Biochemist: The target is a 2-iminobutanoate/2-iminopropanoate deaminase from Hypocreales, with this sequence: MASRTPVFTKDAPAPMGGLLSQGIVANGFVFTSGAIAQDPTTGQVIDGDIEEHTHRCIKNLGAILEAAGSSLNDVIEVTIYMASSEKFARMNEVYKIYWGDVKPARTTVFMSELPPKTLLEMKCVGLVTR

The starting binder is an antibody Fv: VH: QVQLQQSGPELVRPGASVKMSCKASGYTFTDYFIHWVKQRPGQALEWIGMIFPYNDYPTLNQKFRGKATLNVDKSSNTAYMQLSSLTSEDSAVYYCARYGFSEMYWGQGTTLTVSS VL: DIQMTQSPASLSASVGETVTITCRASENILKYVTWYQQKQGKSPQLLVYNSKKLGEGVPSRFSGSGSGTQFSLKINSLQPEDFGGYFCQHDLYAVLTFGGGTKLEVK

Folding the sequences together gives this model.
């Protein structure tokens, strides 16, 4: 019988008011919620531009993955949501720091709106290896 | 409070090299790119490049390749820029900066004078 | 790379006058223009971002306009503290480019 285990860590932004988990572990996979560039201690979206936001999003995902017994190196799928395509190339320059060889499957969607001050949102699926 | 404290003025001879510093405080140093900008007296600002302290990886304006070298020291929250083969054209104020909300936070600048 | 052409290079005006500074980009940069004030010997200070949004604490006599390739900074009813340097910047690409600057001097 398959089970669903919620993931929680103080090293990632707190979950929104009882509505969602930071991640769910099931069947050897971790499924993260969407991460935006929130500072995990203040809960506020950071300043900076697309480069800093991309880095912060991936760090927030990394913290969730570590708490689940996974890591950024265990990621198999990434979904990226951006407000527009204008800064896509700049986002990719930071993204490639984290995934060089054996790159995860990836989908990018450009949409009309994201939460205030948010430049992108990311989620991923990883293998639980620990 | 975000602060970028730059090293003091430099007076050097042509052909020499100089290394200047930018010490960051008030934020997580490894989470933000550090940009370097040149401003000659009475002239426009010129972007030299940036460095990501997280992985110590620089990106330079093509114009400054061979002239500028960017580094960081994570243990001291300090970014460095070295300028080589100095000429009078290198006499300028040099700023470090990082992005904030829709603006940059600037250091106070380091004045370099190259004098024969 | 995107070229930013700023005009005029210098401008003389009296307290109480209204002045306009312009910046032209060599290609469409949408709204991604920032205007700075720079006093001599000082670091740049934000005035306007995203073409027309006023920075925190910036007096309402400053306003920005434009999109695409043509942008303007307007200063209504100049005050003594408004004299100094002004320049535009774009940030669409990681490579930053800056306008040539405008020196605003008291007449």
């Amino acid at each position: 019988m398959a089970s669903r285990t919620p993931v929680f860590t103080k090293d990632a932004p707190a979950p929104m008011g009882g509505l969602l988990s930071q991640g769910i572990v099931a069947n050897g996979f971790v499924f993260t919620s969407g991460a935006i560039a929130q500072d995990p201690t203040t809960g506020q979206v950071i300043d900076g531009d697309i480069e800093e936001h991309t880095h912060r999003c991936i760090k927030n995902l990394g913290a969730i993955l570590e708490a689940a017994g996974s890591s950024l190196n265990d990621v198999i799928e990434v979904t990226i949501y951006m407000a527009s395509s204008e800064k896509f190339a700049r986002m990719n320059e930071v993204y490639k720091i984290y995934w060089g060889d054996v790159k995860p499957a990836r989908t990018t969607v450009f949409m009309s709106e994201l939460p205030p001050k948010t430049l992108l949102e990311m989620k991923c699926v990883g293998l639980v290896t620990r | 409070q975000v602060q970028l404290q730059q090293s003091g003025p430099e007076l050097v001879r042509p052909g020499a090299s100089v290394k200047m510093s930018c010490k960051a405080s008030g934020y997580t140093f490894t989470d933000y790119f550090i940009h370097w900008v040149k401003q000659r007296p009475g002239q426009a600002l010129e972007w030299i490049g940036m460095i990501f302290p997280y992985n110590d990886y620089p990106t330079l304006n093509q114009k400054f390749r061979g002239k500028a070298t960017l580094n960081v020291d994570k243990s001291s929250n300090t970014a460095y820029m070295q300028l080589s083969s100095l000429t009078s054209e290198d006499s300028a104020v040099y700023y470090c900066a990082r992005y904030g909300f829709s603006e940059m936070y600037w250091g106070q600048g380091t004045t370099l004078t190259v004098s024969s | 790379d995107i070229q930013m052409t700023q005009s005029p290079a210098s401008l003389s005006a009296s307290v109480g006058e209204t002045v306009t500074i312009t910046c032209r980009a060599s290609e469409n940069i949408l709204k991604y223009v920032t205007w700075y004030q720079q006093k001599q010997g000082k670091s740049p200070q934000l005035l306007v971002y995203n073409s027309k949004k006023l920075g925190e604490g910036v007096p309402s006599r400053f306003s920005g306009s434009g999109s695409g390739t043509q942008f303007s900074l307007k200063i209504n009813s100049l005050q003594p503290e408004d004299f100094g340097g002004y320049f535009c910047q774009h940030d669409l690409y990681a490579v930053l480019t800056f306008g040539g600057g405008t020196k605003l001097e008291v007449k």

Where does it sit?

Structural biologist: It covers an acidic stretch of the target, loop I46 to D49 plus helical E51 and E52, followed by H55, R56 and K59. A second patch runs from S84, E86 and K87 into helical R90, V94, I97 and Y98. Numbering is sequential along each chain, rather than by an antibody scheme. The structures are models, so every effect on binding is a prediction, not a measurement.

Biochemist: What does heavy-chain F33R/F101L do?

Structural biologist: It is predicted to strengthen binding and becomes the best design so far. In CDR-H1, F33 lies against target E51 and V94; arginine gives up V94 but forms salt bridges with E51 and E52. In CDR-H3, L101 trades the ring's packing on target I46, D47 and K117 for backbone hydrogen bonding to D47. This pair alone cannot show which swap matters.

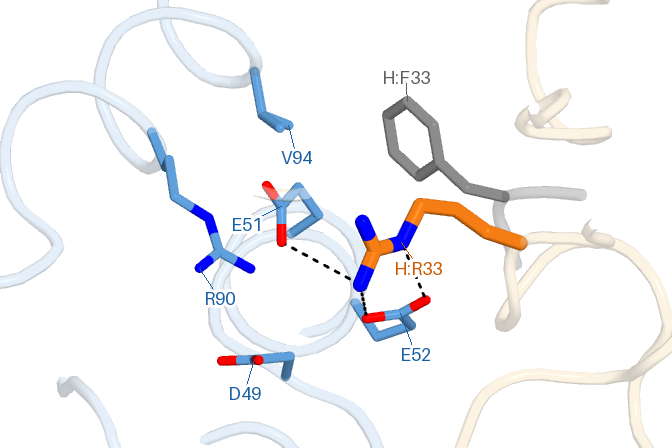
Heavy-chain F33R near target D49, E51, E52, R90 and V94, with the old side chain gray, the new one orange and target residues blue. In every panel, a dashed line is a polar contact in that particular model; the description keeps to bonds found in a majority of the models.

Biochemist: And adding light-chain L96T?

Structural biologist: The variant ranks higher, so the swap stays. Neither side chain at this CDR-L3 position holds a steady target contact. Nearby, light-chain D91 gains a backbone hydrogen bond to target K87, while light-chain A94 loses its packing against target R90. The benefit may be indirect, through how the loop settles.

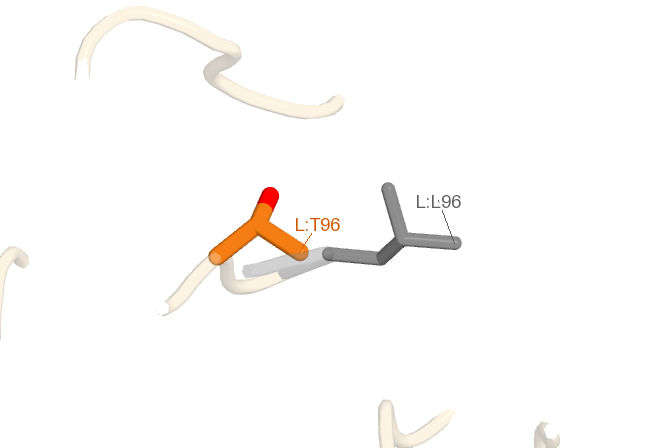
Light-chain L96T, with no target residue close enough to draw.

Biochemist: How does heavy-chain D31Q/S102R fare?

Structural biologist: Computed binding goes down sharply. D31 forms salt bridges with target R56 and K59, and S102 hydrogen-bonds to target D47. Glutamine lacks the charge for those bridges, and arginine may be too long for serine's place. That is inference, since the variant has no reliable pose.

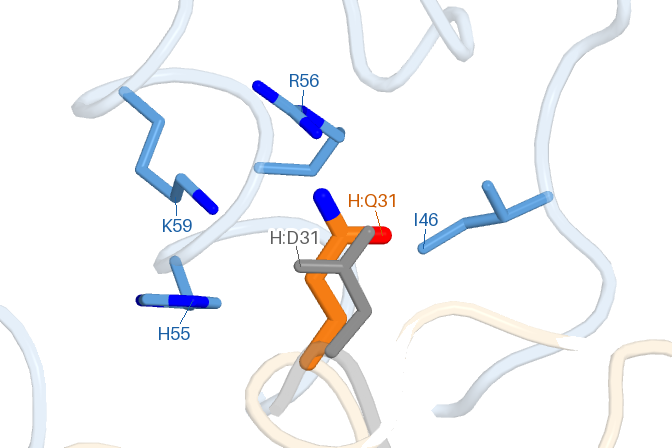
Heavy-chain D31Q, overlaid on the earlier pose, near target I46, H55, R56 and K59.

Biochemist: What about heavy-chain Y32R with light-chain Y32R?

Structural biologist: That ranks far lower. The heavy-chain tyrosine hydrogen-bonds to the backbone of target D47 and rests on E52; the light-chain one hydrogen-bonds to target E86 and lies against E86 and K87. The variant cannot be placed confidently. Positive charge near acidic residues apparently does not make up for losing both rings.

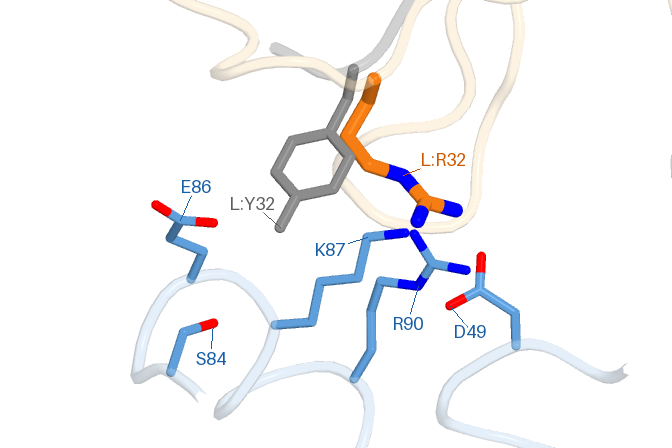
Light-chain Y32R, overlaid on the earlier pose, near target D49, S84, E86, K87 and R90.

Biochemist: And heavy-chain G100R with light-chain D91G?

Structural biologist: It is a much poorer predicted binder. Heavy-chain G100 grazes target D47 and G48, while light-chain D91 makes backbone hydrogen bonds to target K87 and R90. No dependable pose emerges, but arginine might crowd the target loop, and glycine might loosen CDR-L3.

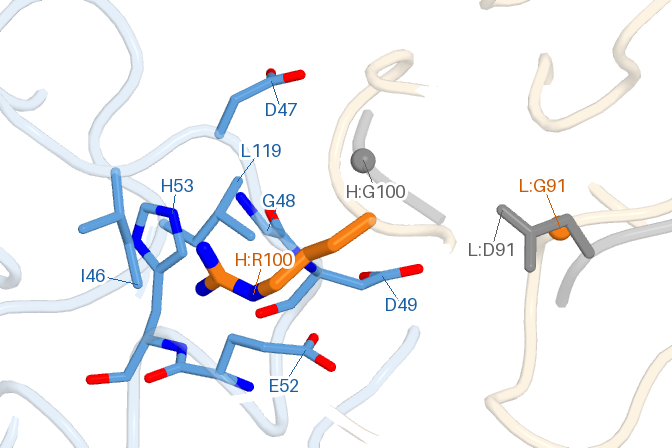
Light-chain D91G and heavy-chain G100R, overlaid on the earlier pose, near target I46 to D49 and E52.

Biochemist: What happens with light-chain Y93Q/A94E?

Structural biologist: It is predicted to weaken binding greatly. Position 93 only brushes target R90 either way. A94 lightly touches target E51 and R90, and glutamate there puts a negative charge beside E51, a plausible source of repulsion. Heavy-chain L101 also loses its backbone-to-backbone hydrogen bond with target D47.

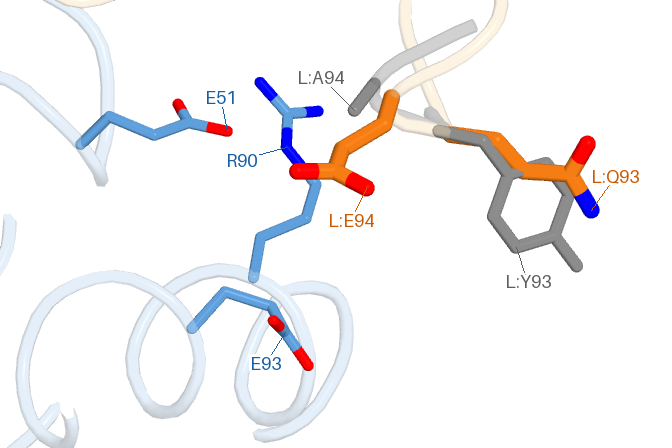
Light-chain Y93Q/A94E near target E51, R90 and E93.

Biochemist: What if heavy-chain R33F restores the original ring?

Structural biologist: It ranks about the same, and the best design so far keeps arginine. Phenylalanine loses the salt bridges to target E51 and E52, keeps the backbone hydrogen bond to E52 and regains V94. Heavy-chain F52 and Y54 also pick up target I97, so packing may compensate for charge pairing. This hints that heavy-chain F101L contributes to the earlier gain, though no variant isolates it.

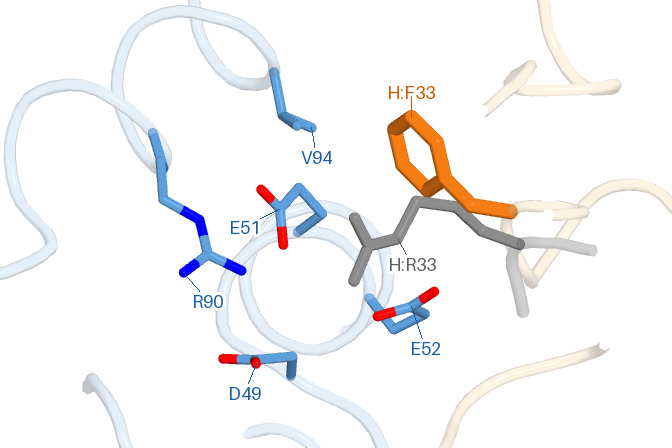
Heavy-chain R33F near target D49, E51, E52, R90 and V94.

Biochemist: And heavy-chain R33Y?

Structural biologist: That ranks far worse. Tyrosine also loses the salt bridges, but phenylalanine shows that this alone is tolerable. The added hydroxyl can reach target H55, and a hydrogen bond forms there, while heavy-chain T30 and Y54 lose their H55 contacts. The new bond may come at the expense of a better arrangement around that histidine.

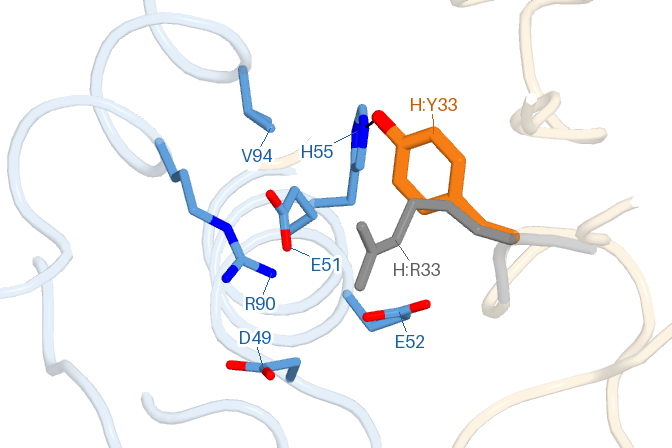
Heavy-chain R33Y near target E51, E52, H55 and V94.

Biochemist: How about heavy-chain R98L/S102G?

Structural biologist: Computed binding drops steeply. In the best design so far, R98 has no steady target contact, whereas S102 hydrogen-bonds to target D47. Glycine removes the serine hydroxyl, and leucine could alter the support for CDR-H3, but the variant's pose is too uncertain to tell.

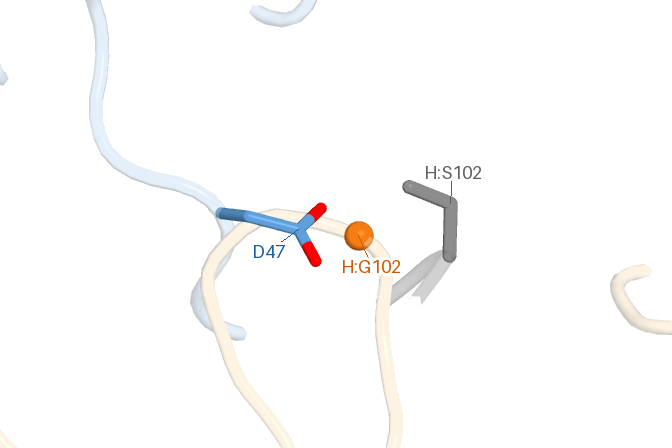
Heavy-chain S102G, overlaid on the earlier pose, beside target D47.

Biochemist: What about heavy-chain G100A with light-chain D91E?

Structural biologist: The variant ranks much lower. Each swap adds just one carbon, yet no trustworthy pose remains. Heavy-chain G100 may have little room beside target D47 and G48, or the longer light-chain acid may worsen the existing like-charge encounter with target D49.

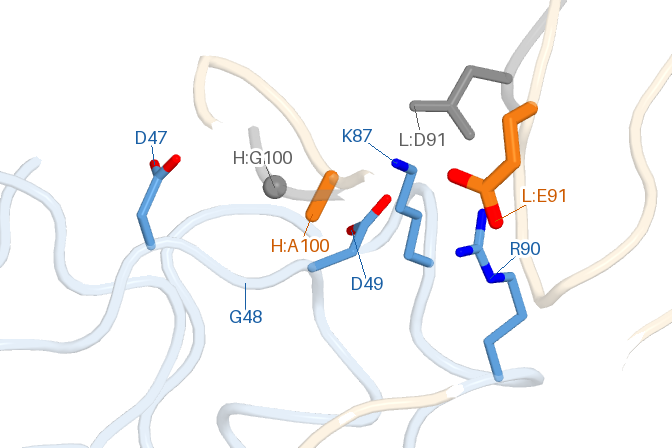
Light-chain D91E and heavy-chain G100A, overlaid on the earlier pose, near target D47 to D49, K87 and R90.

Biochemist: And light-chain L92G?

Structural biologist: It is a poorer predicted binder. Leucine rests against target E86 and makes a backbone hydrogen bond to R90; glycine merely skims R90. Light-chain D91 also loses its backbone bond to target K87, suggesting that leucine both supplies packing and steadies the loop.

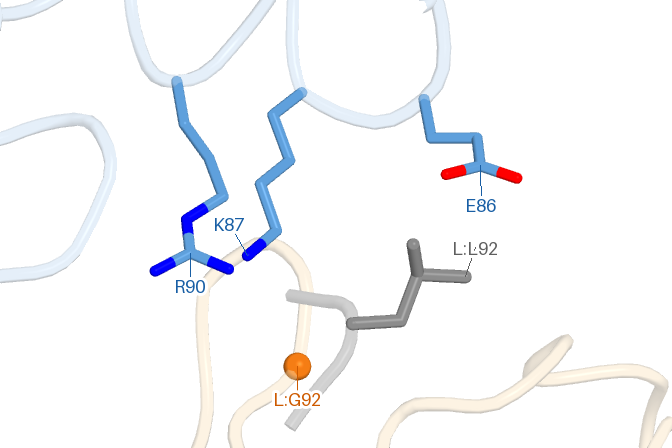
Light-chain L92G near target E86, K87 and R90.

Biochemist: What does heavy-chain Y99L with light-chain Y93D do?

Structural biologist: Computed binding goes up, making this the best design so far. Heavy-chain Y99 only grazes target D47, and leucine has no steady contact; light-chain position 93 brushes target R90 before and after. Those contacts do not explain the gain. Packing that appears elsewhere might: heavy-chain Y54 on target I97, heavy-chain E103 on target D47, and light-chain A94 on target R90. Against that, backbone hydrogen bonds to target H55 and D47 are lost.

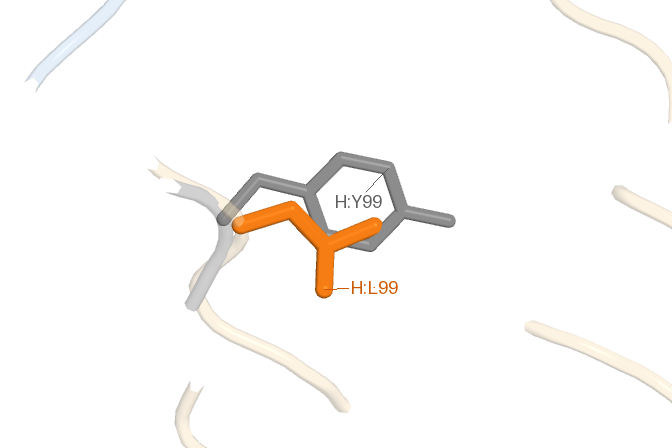
Heavy-chain Y99L, with no target residue close enough to draw.

Biochemist: How does heavy-chain R33V with light-chain A94I compare?

Structural biologist: It ranks far worse. Valine keeps packing and a backbone hydrogen bond with target E52, but loses E51 and the salt bridges. Isoleucine adds target E93 to alanine's R90 contact, while heavy-chain F52 and Y54 lose target V94 and I97, respectively. Valine may be too short, or isoleucine too bulky.

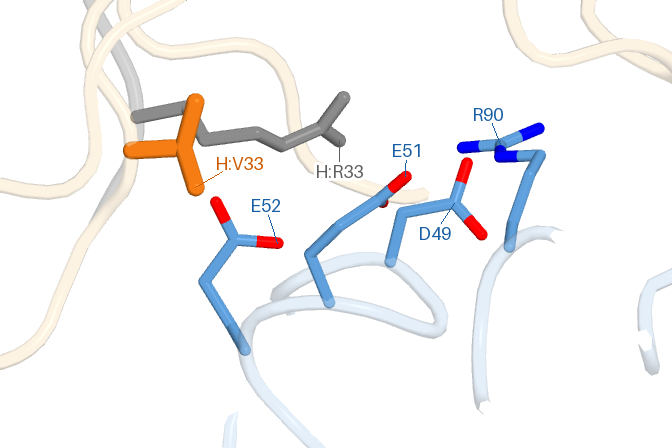
Heavy-chain R33V near target D49, E51, E52 and R90.

Biochemist: And heavy-chain Y54E?

Structural biologist: This swap is predicted to weaken binding substantially. The CDR-H2 tyrosine nestles against target H55, I97 and Y98. Glutamate exchanges them for a salt bridge with target K59, the pose shifts, and heavy-chain D31 and F52 lose target H55 and V94, respectively. A charge pair seems a poor substitute for the ring's broad packing surface.

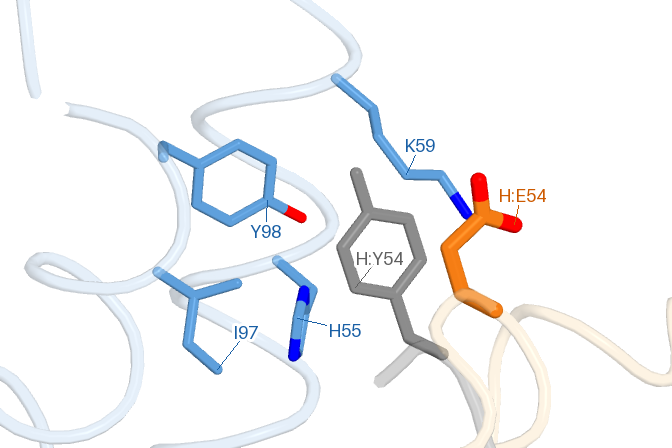
Heavy-chain Y54E near target H55, K59, I97 and Y98.

Biochemist: What about heavy-chain Y54G/E103D?

Structural biologist: It is a far poorer predicted binder. Glycine leaves position 54 without a steady contact. Aspartate at 103 stays beside the like-charged target D47 but lacks glutamate's backbone hydrogen bond to it. The pose shifts again, consistent with the ring acting as an anchor, although both swaps may contribute.

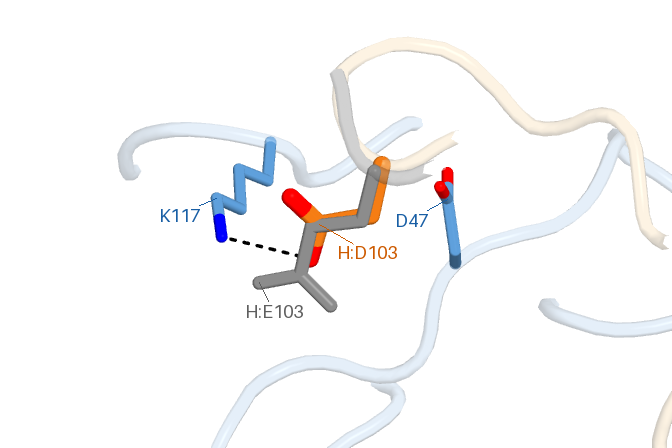
Heavy-chain E103D, with the old binder overlaid on the new pose, near target D47 and K117.

Biochemist: And heavy-chain R33K/G100H?

Structural biologist: Computed binding goes far down. Lysine keeps the charge but may not span target E51 and E52 as arginine does, and histidine adds bulk beside target D47 and G48. The new contacts are unknown because the pose is unreliable, as in every variant replacing heavy-chain G100, though each also carries another swap.

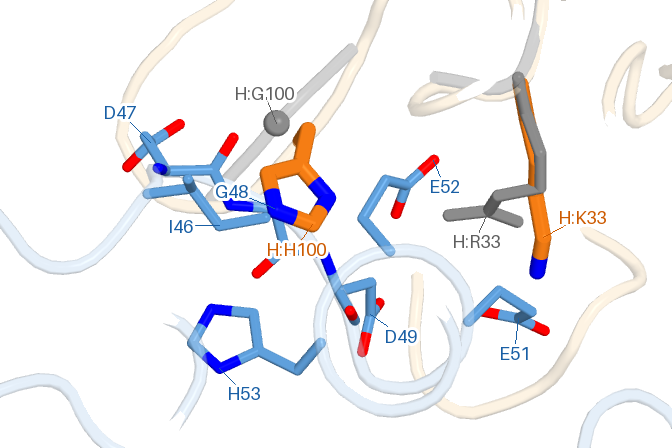
Heavy-chain R33K/G100H, overlaid on the earlier pose, near target I46 to D49, E51 and E52.

Biochemist: What happens with light-chain D93K/T96Y?

Structural biologist: It ranks much lower. Position 93 still only skims target R90, now with a like charge, and tyrosine brushes target D49 where threonine has no steady contact. Heavy-chain D31 and F52 lose target H55 and V94, respectively, so the added charge or bulk may disturb the wider interface.

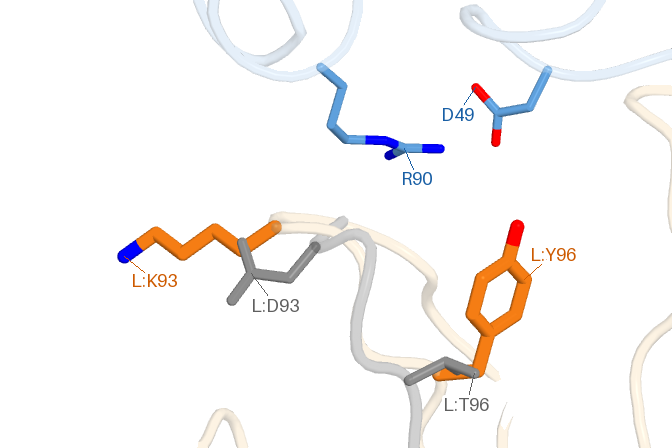
Light-chain D93K/T96Y near target D49 and R90.

Biochemist: Which design ranks best overall?

Structural biologist: The one carrying heavy-chain F33R/Y99L/F101L and light-chain Y93D/L96T. It ranks far better than the start, and its interface is confidently predicted: VH: QVQLQQSGPELVRPGASVKMSCKASGYTFTDYRIHWVKQRPGQALEWIGMIFPYNDYPTLNQKFRGKATLNVDKSSNTAYMQLSSLTSEDSAVYYCARLGLSEMYWGQGTTLTVSS VL: DIQMTQSPASLSASVGETVTITCRASENILKYVTWYQQKQGKSPQLLVYNSKKLGEGVPSRFSGSGSGTQFSLKINSLQPEDFGGYFCQHDLDAVTTFGGGTKLEVK

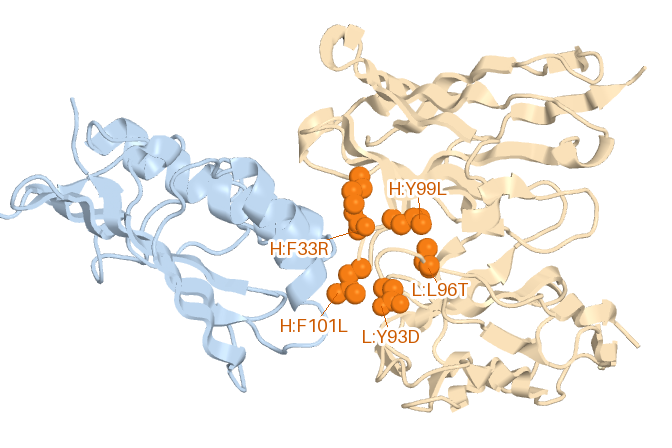
The whole final complex, with the target pale blue, the binder pale orange and side chains that differ from the start as orange spheres.

Biochemist: So what does this target want from a binder?

Structural biologist: On the heavy chain, the predictions favor an acid at 31 facing target R56 and K59, tyrosine at 32, and arginine or phenylalanine at 33 against target E51. Aromatic heavy-chain residues 52 and 54 cover target H55, V94, I97 and Y98. In CDR-H3, the favored combination is leucine at 99 and 101, probably glycine at 100, and serine at 102, with 101 to 103 hydrogen-bonding to target D47.

On the light chain, they favor tyrosine at 32 and leucine at 92 against target E86, plus backbone hydrogen bonds from CDR-L3 to target K87 and R90. Aspartate, alanine and threonine suit light-chain 93, 94 and 96, despite little direct contact.

They argue against tyrosine at heavy-chain 33, removing the ring at heavy-chain 54, and glycine at light-chain 92. Less certainly, because the evidence comes from paired swaps, they also disfavor enlarging heavy-chain G100 or putting an acidic or bulky side chain at light-chain 94.